Fitting a nanobody to an acidic patch on a UspA domain

The site on this target, a UspA domain protein from Halobacteriales, mixes carboxylates with threonines, a tyrosine, a methionine and an arginine. Burying a carboxylate strips away its water, so a binder has to offer polar partners in return while also fitting the less polar surface alongside. All structures and outcomes here are computed predictions, and none rests on a binding measurement.

Target sequence: MYDRVLVPTDGSEGTNEAVTHAIDIAEQYGATLHTLYVVESTRSNETPDDDPLHRVQEAGQKAVDRIVKRAQDAGVTSVEATVTRGVPATEILTYVTEMEIDIAVMATAGRSGESRDLLGSISESVVRESPVPVLLVNVGEAV

Starting nanobody: DVQLVESGGGLVQPGGSLRLSCAASESSFSAYAMAWYRQGPGEQRELVAVITARGRTKYADSVKGRFTISRDNAKNMVYLLMSNLRPEDTAVYYCNRRYSEPWGQGTQVTVSS

The two are predicted to dock like this:
């Protein structure tokens, strides 16, 4: 059913539950797990090695590498990690179509009252326009 | 390491045609979306065309209707057929797996009278 599972990440704790679900789905179906970090490009100016954009890309790379490790430890044999620049919702939707993702797994704002909506703006945009199923993982503050 | 070799570039008159070729790594080629990019003088590299693992295609608006991307999974090849070429198509053309590094050397296309 699912050959390719996408879990976008922003490196935050809020995405950890979505990553857990995405890994479980990918392992169960023998699917490729795709993880995507989008660097929001309000722009660093130029992109020499010593600029802030380079450091943000390195931080994004560390975030996806950690997910790769978790997936491999859980028995997922095929993992793709990507860091790209752009508008997060747009880049996620582009990735879904171009990489032929079968299901996206996304975190949303928790019901613990930290959000003024049930969905974050990125998740809402993706759900509205996604050509594939989106599994929303609601992160509640349990304690 | 780098396993991408672009070829087929050259000098051509406006309105002419070229076919670019890309030899890609054998491992996992058929599982990935492949793309052609180009970089003009003093410009950033831009996406030109994508072909997905399942064979679907997408084109930049500037080349839609003139360029055709295709793939041959048995030979690990990606092609870009460029027709009705214009001077603004002058660039170094690169192929790559979508969202991947590193880049090959590219192949130069020059459209000039």
């Amino acid at each position: 059913m699912y050959d390719r599972v996408l879990v976008p990440t922003d490196g935050s704790e809020g995405t950890n539950e979505a990553v857990t679900h995405a890994i479980d789905i990918a392992e169960q179906y023998g699917a490729t797990l795709h993880t995507l970090y989008v660097v929001e490009s309000t722009r660093s100016n130029e992109t020499p090695d010593d600029d802030p954009l380079h450091r943000v890309q390195e931080a994004g790379q560390k975030a996806v590498d950690r997910i790769v490790k978790r997936a491999q430890d859980a028995g997922v044999t095929s993992v793709e990690a990507t860091v790209t620049r752009g508008v997060p919702a747009t880049e996620i939707l582009t990735y879904v179509t171009e990489m032929e993702i079968d299901i996206a797994v996304m975190a949303t704002a928790g019901r613990s009252g930290e959000s003024r909506d049930l969905l974050g703006s990125i998740s809402e945009s993706v759900v509205r326009e996604s050509p594939v199923p989106v599994l929303l993982v609601n992160v509640g503050e349990a304690v | 390491d780098v396993q991408l070799v672009e070829s087929g570039g050259g000098l051509v008159q406006p309105g002419g045609s070229l076919r670019l070729s890309c030899a890609a790594s054998e491992s996992s080629f058929s599982a990935y979306a492949m793309a052609w990019y180009r970089q003009g003088p003093g410009e950033q590299r831009e996406l030109v065309a994508v072909i997905t693992a399942r064979g679907r295609t997408k084109y930049a608006d500037s080349v839609k209707g003139r360029f055709t991307i295709s793939r041959d999974n048995a030979k690990n090849m990606v092609y870009l057929l460029m027709s009705n070429l214009r001077p603004e198509d002058t660039a170094v053309y690169y192929c790559n797996r979508r969202y991947s590094e590193p880049w090959g050397q590219g192949t130069q296309v020059t459209v000039s009278s």

Numbering runs sequentially along each chain, not by an antibody scheme. The target presents Thr94, Tyr95, Thr97, Glu98 and Met99 on a helix, Arg4, Glu80, Thr82 and Thr84 on strands, and Glu100 and Asp102 on a loop. Changes are always to the binder, and the starting nanobody is the first running best.

The first variant is Thr52Asn/Lys58His, both in CDR2. Thr52 rests against the target's Glu98 and Glu100 and hydrogen bonds to the latter, while Lys58 forms a salt bridge with Glu98. The pair is predicted to diminish binding sharply. The variant cannot be placed reliably on the target, so its contacts are unknown. Asparagine may miss threonine's hydrogen-bond geometry, and histidine is shorter than lysine and mostly neutral.

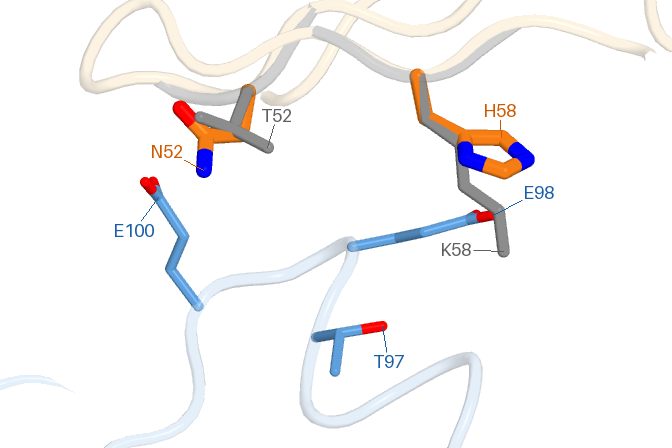
Thr52Asn/Lys58His overlaid on the earlier pose near Thr97, Glu98 and Glu100, with old side chains gray, new ones orange and target residues blue. In every panel, a dashed line is a polar contact in that particular model; the text counts only contacts that most of the models share.

Thr52Phe/Tyr99Phe alters the same threonine along with CDR3's Tyr99, which lies against the target's Thr82, Tyr95 and Met99. This is predicted to diminish binding greatly, and no dependable complex emerges. A phenyl ring at 52 could crowd the glutamates while offering no hydrogen bond, so the lost hydroxyl at 99 need not be the cause.

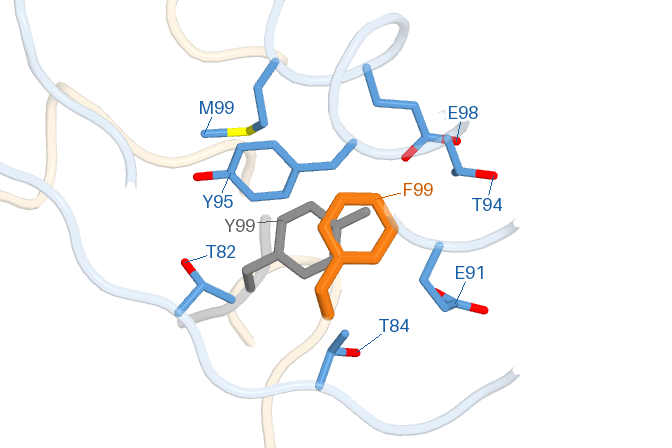
Tyr99Phe beside the target's Thr82, Tyr95 and Met99.

Arg98Lys/Tyr99His changes neighbors in CDR3. Besides the tyrosine's contacts, it involves the binder's Arg98, which pairs with the target's Glu98 and leans on Met99. Together they are predicted to diminish binding by a wide margin, leaving the pose uncertain. Lysine keeps the charge but lacks the flat guanidinium group, and histidine offers a smaller, more polar ring. Either could loosen the fit.

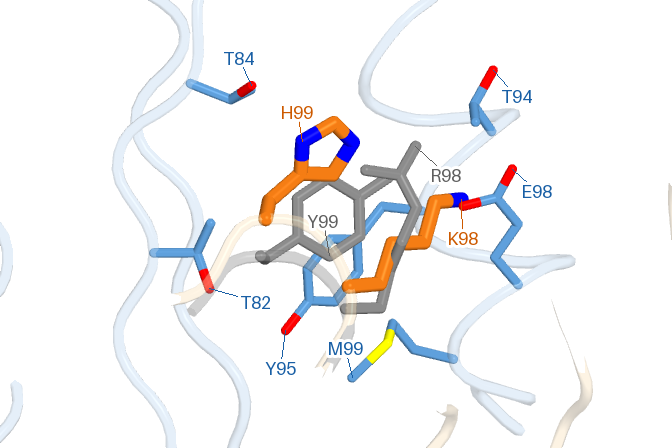
Arg98Lys/Tyr99His overlaid on the earlier pose by the target's Tyr95, Glu98 and Met99.

In Val50Leu/Arg98Leu, both original residues meet the target's Glu98, CDR2's valine through close contact and the arginine through its salt bridge. The variant is predicted to diminish binding severely. It has no trustworthy placement, but a carboxylate hemmed in by leucines and deprived of a counter-charge is a plausible problem.

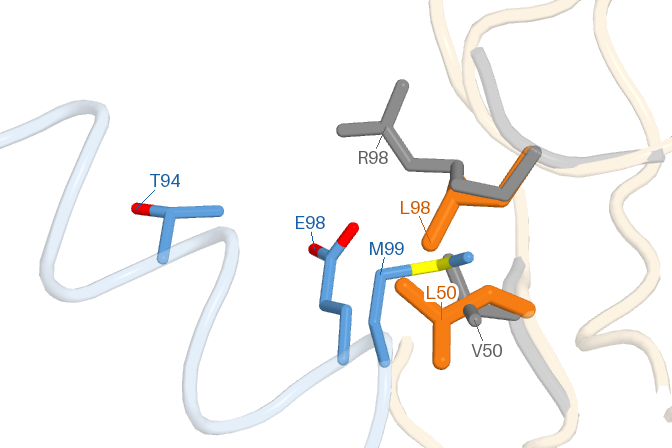
Val50Leu/Arg98Leu overlaid on the earlier pose around the target's Thr94, Glu98 and Met99.

Tyr32Lys/Thr52Lys replaces a CDR1 tyrosine that only grazes the target's Glu80, plus the threonine bonded to Glu100. The added positive charge is predicted to diminish binding heavily, with no clear docking arrangement. Complementary charge alone seems insufficient, perhaps because position 52 has room only for something compact.

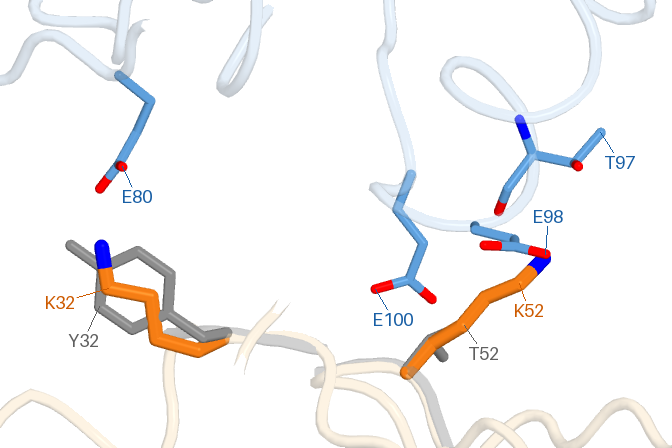
Tyr32Lys/Thr52Lys overlaid on the earlier pose near the target's Glu80, Glu98 and Glu100.

Tyr32Arg/Arg54Tyr changes that lightly engaged tyrosine together with Arg54 in CDR2. Arg54 forms a salt bridge with the target's Asp102, lies against Glu100 and makes a backbone hydrogen bond there, though it also sits near the like-charged Arg4. The exchange is predicted to diminish binding substantially. The pose is unresolved, and losing the Asp102 pairing may cost more than relief from Arg4 returns.

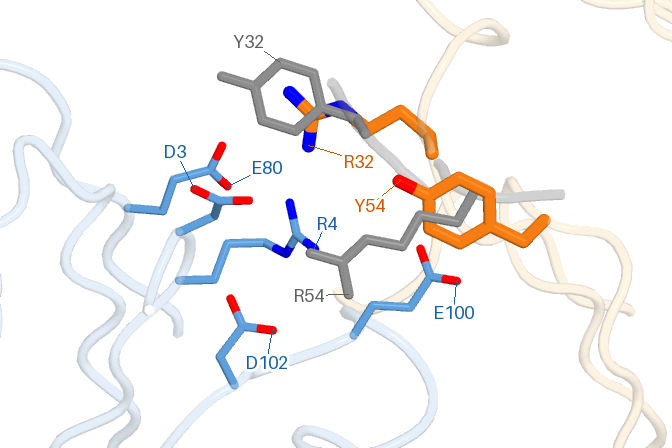
Tyr32Arg/Arg54Tyr with the target's Arg4, Glu80, Glu100 and Asp102.

With Arg97Gln/Tyr99Asp, CDR3 gives up a salt bridge to the target's Glu80 and the ring lying on Thr82, Tyr95 and Met99. That is predicted to diminish binding drastically, and the complex is poorly defined. Aspartate probably covers little of the tyrosine's patch and brings negative charge to an acidic site, although glutamine may share the blame.

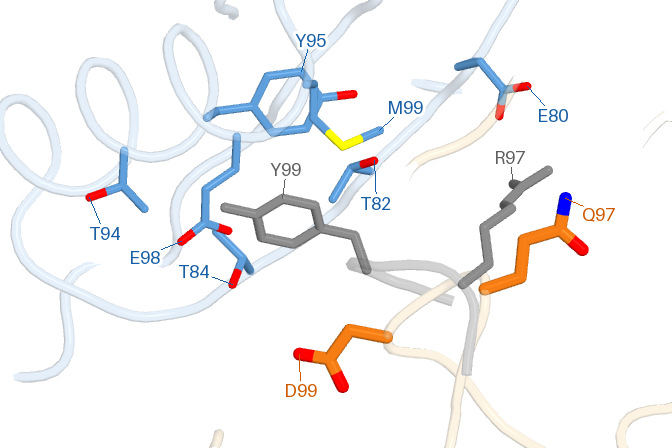
Arg97Gln/Tyr99Asp overlaid on the earlier pose by the target's Glu80, Thr82, Tyr95 and Met99.

Ser28Asp/Lys58His combines a CDR1 serine that has no lasting target contact with the lysine paired to Glu98. This variant is predicted to boost binding and becomes the running best, so both changes carry forward. Asp28 also stays clear of the target, while His58 merely brushes Thr97 and Glu98. These contacts do not explain the gain. They do suggest that the Lys58 salt bridge is dispensable, which makes Thr52Asn the likelier trouble in the first variant.

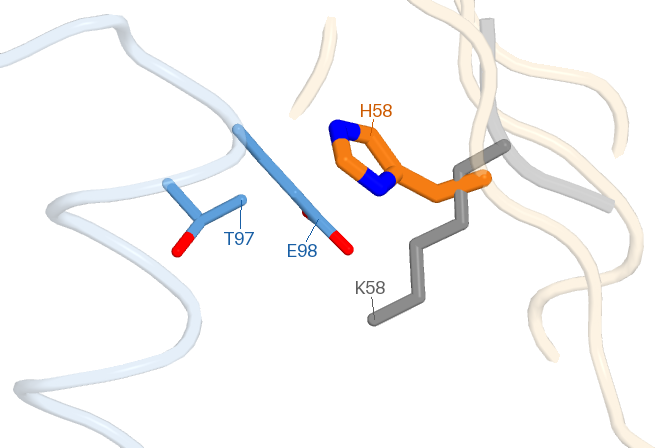
Lys58His next to the target's Thr97 and Glu98.

On that background, His58Gly/Tyr99Arg removes the histidine's light touch and the tyrosine's broader contact. The combination is predicted to diminish binding markedly, without a credible pose. Flexible, charged arginine may substitute poorly for a ring against the target's Tyr95 and Met99, and glycine could also loosen the binder's backbone.

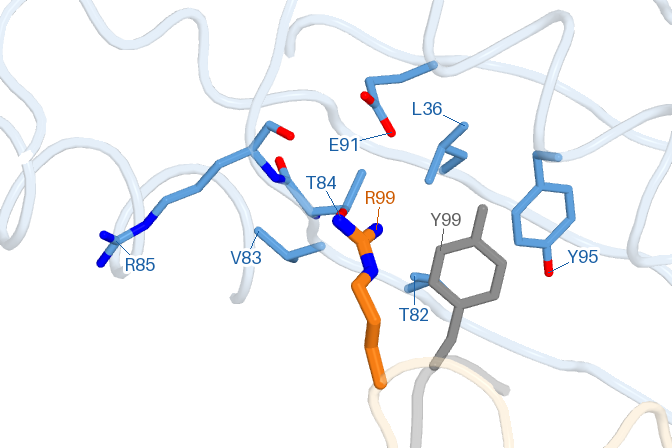
Tyr99Arg overlaid on the earlier pose near the target's Thr82, Thr84, Glu91 and Tyr95.

Arg54Ser/Tyr99Ser shortens both the partner of the target's Asp102 and the ring over Thr82, Tyr95 and Met99. Trimming them is predicted to diminish binding steeply. No firm placement remains, presumably because serine is too short to replace either side chain's contacts.

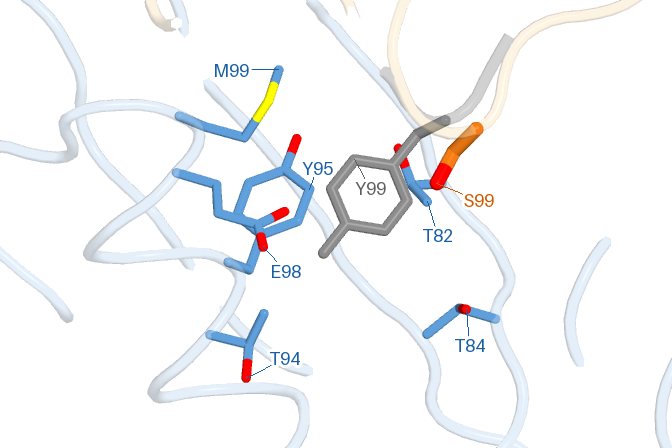
Tyr99Ser overlaid on the earlier pose beside the target's Thr82, Tyr95 and Met99.

Ala53Thr/Tyr99Leu alters the tyrosine again, along with a CDR2 alanine whose backbone hydrogen bonds to the target's Glu100. This pairing is predicted to diminish binding strongly, and its position on the target is unclear. Leucine is hydrophobic but not flat, and a β-branched residue at 53 might disturb the loop's backbone.

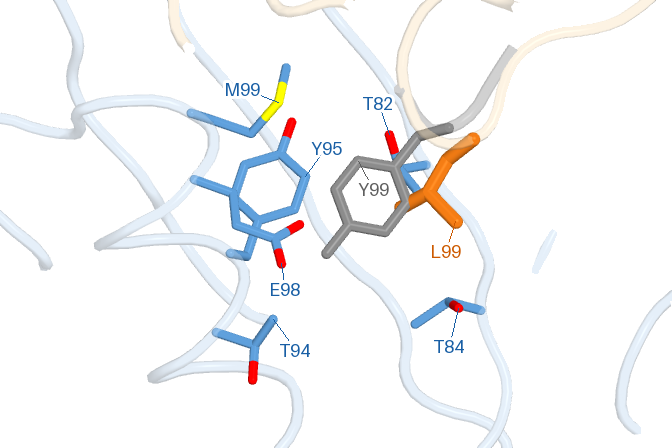
Tyr99Leu overlaid on the earlier pose against the target's Thr82, Tyr95 and Met99.

Ala53Ile/Tyr99Asp revisits the same backbone contact and aromatic contact. It is predicted to diminish binding a great deal, again with no reliable complex. Aspartate at 99 has now fared badly with different partners, which casts suspicion on it, though bulky isoleucine could be harmful too.

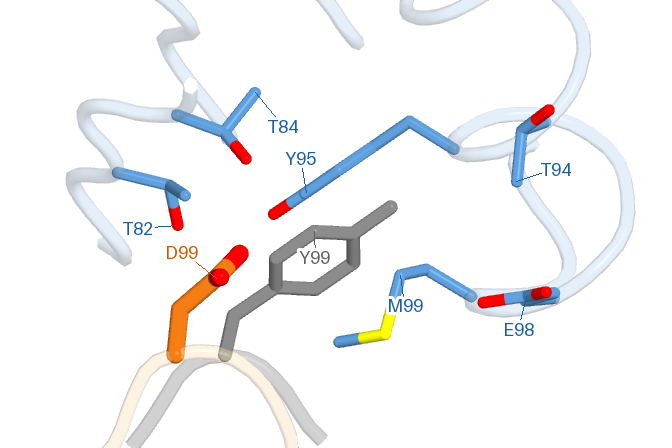
Tyr99Asp overlaid on the earlier pose by the target's Tyr95, Glu98 and Met99.

Arg54Pro/Arg98Lys replaces the arginines that pair with the target's Asp102 and Glu98, respectively. Their replacement is predicted to diminish binding sharply. The pose cannot be pinned down. Proline has neither a charge nor a backbone NH, so it could undo the hydrogen bond to Glu100 as well as the salt bridge.

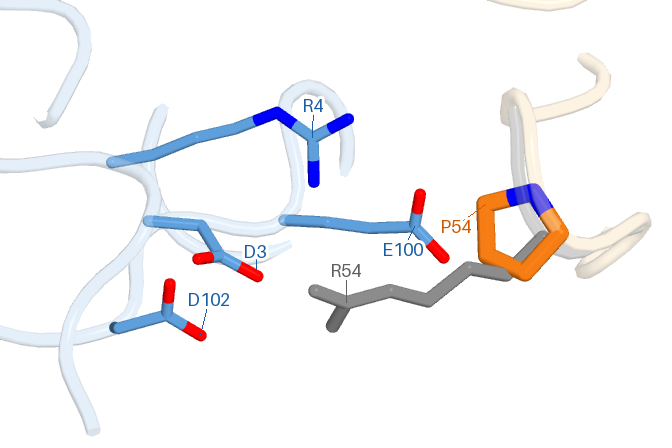
Arg54Pro overlaid on the earlier pose near the target's Arg4, Glu100 and Asp102.

Ala33Ser/Arg98Lys changes a CDR1 alanine that skims the target's Glu98 and Met99, and the arginine that engages both. These conservative swaps are predicted to diminish binding greatly, leaving the docking in doubt. Since serine is a modest change, this hints that arginine's shape matters at 98, though the lysine is never tested alone.

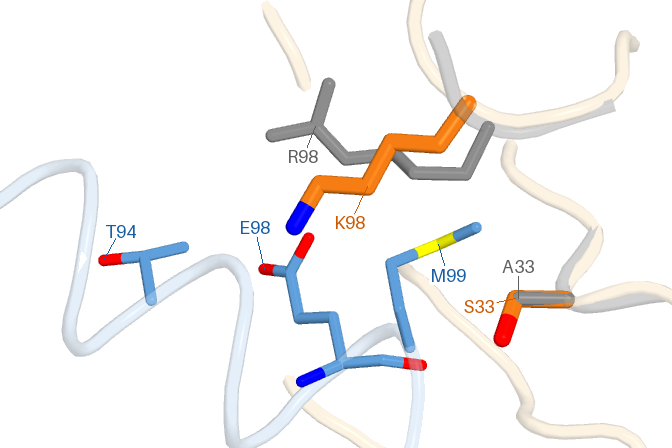
Ala33Ser/Arg98Lys overlaid on the earlier pose at the target's Thr94, Glu98 and Met99.

Tyr32Arg/Arg56Asp involves marginal contacts, the tyrosine's with the target's Glu80 and the CDR2 arginine's with Glu100. The pair is predicted to boost binding, and both changes join the running best. Arg32 now forms a salt bridge with Glu80, whereas Asp56 sits near the like-charged Glu100. The new bridge is the likelier benefit, but the changes are not separated. The result also points to Arg54Tyr as the liability in the earlier variant containing Arg32.

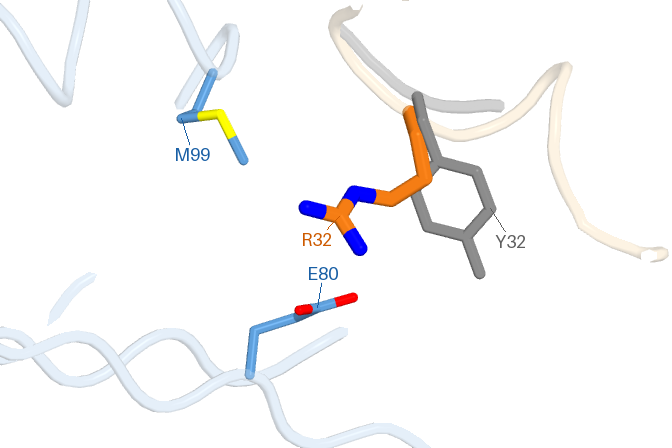
Tyr32Arg with the target's Glu80 and Met99.

Arg54Ser/Tyr99Lys again removes the salt bridge to the target's Asp102 and the ring on Thr82, Tyr95 and Met99. Against the updated running best, it is predicted to diminish binding severely and gives no convincing pose. Arg32 apparently cannot make up for both losses, and lysine's thin chain probably covers the patch poorly.

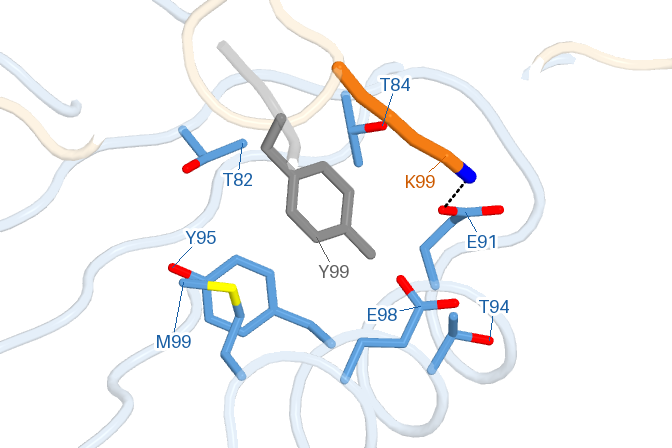
Tyr99Lys near the target's Thr82, Glu91, Tyr95 and Met99.

The best design overall is Ser28Asp/Tyr32Arg/Arg56Asp/Lys58His. It is predicted to bind far better than the start, with moderate confidence in the modelled interface. Arg32 holds the target's Glu80, and the original Arg97 salt bridge no longer appears among the main contacts.

Final nanobody: DVQLVESGGGLVQPGGSLRLSCAASESDFSARAMAWYRQGPGEQRELVAVITARGDTHYADSVKGRFTISRDNAKNMVYLLMSNLRPEDTAVYYCNRRYSEPWGQGTQVTVSS

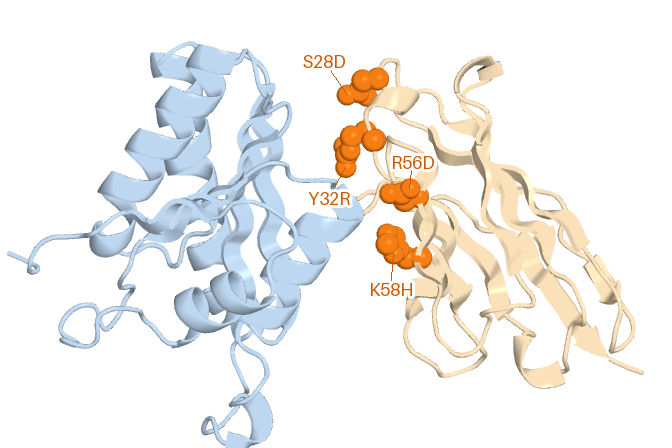
The final complex, with the target pale blue, the binder pale orange and side chains that differ from the start as orange spheres.

For this target, the predictions favor arginines placed at particular carboxylates: binder position 32 for Glu80, 54 for Asp102 and 98 for Glu98. They favor compact residues in CDR2, with Val50 against Glu98, Thr52 hydrogen bonding to Glu100 and Ala53 contacting it through the backbone. Tyrosine at 99 suits the surface formed by the target's Thr82, Tyr95 and Met99. Positions 28, 56 and 58 look more forgiving, and overall positive charge seems less important than placement. The predictions argue against enlarging 52 or 53, replacing Arg54 or Arg98, and substituting Tyr99, though every change here comes paired with another, so each individual preference remains an inference.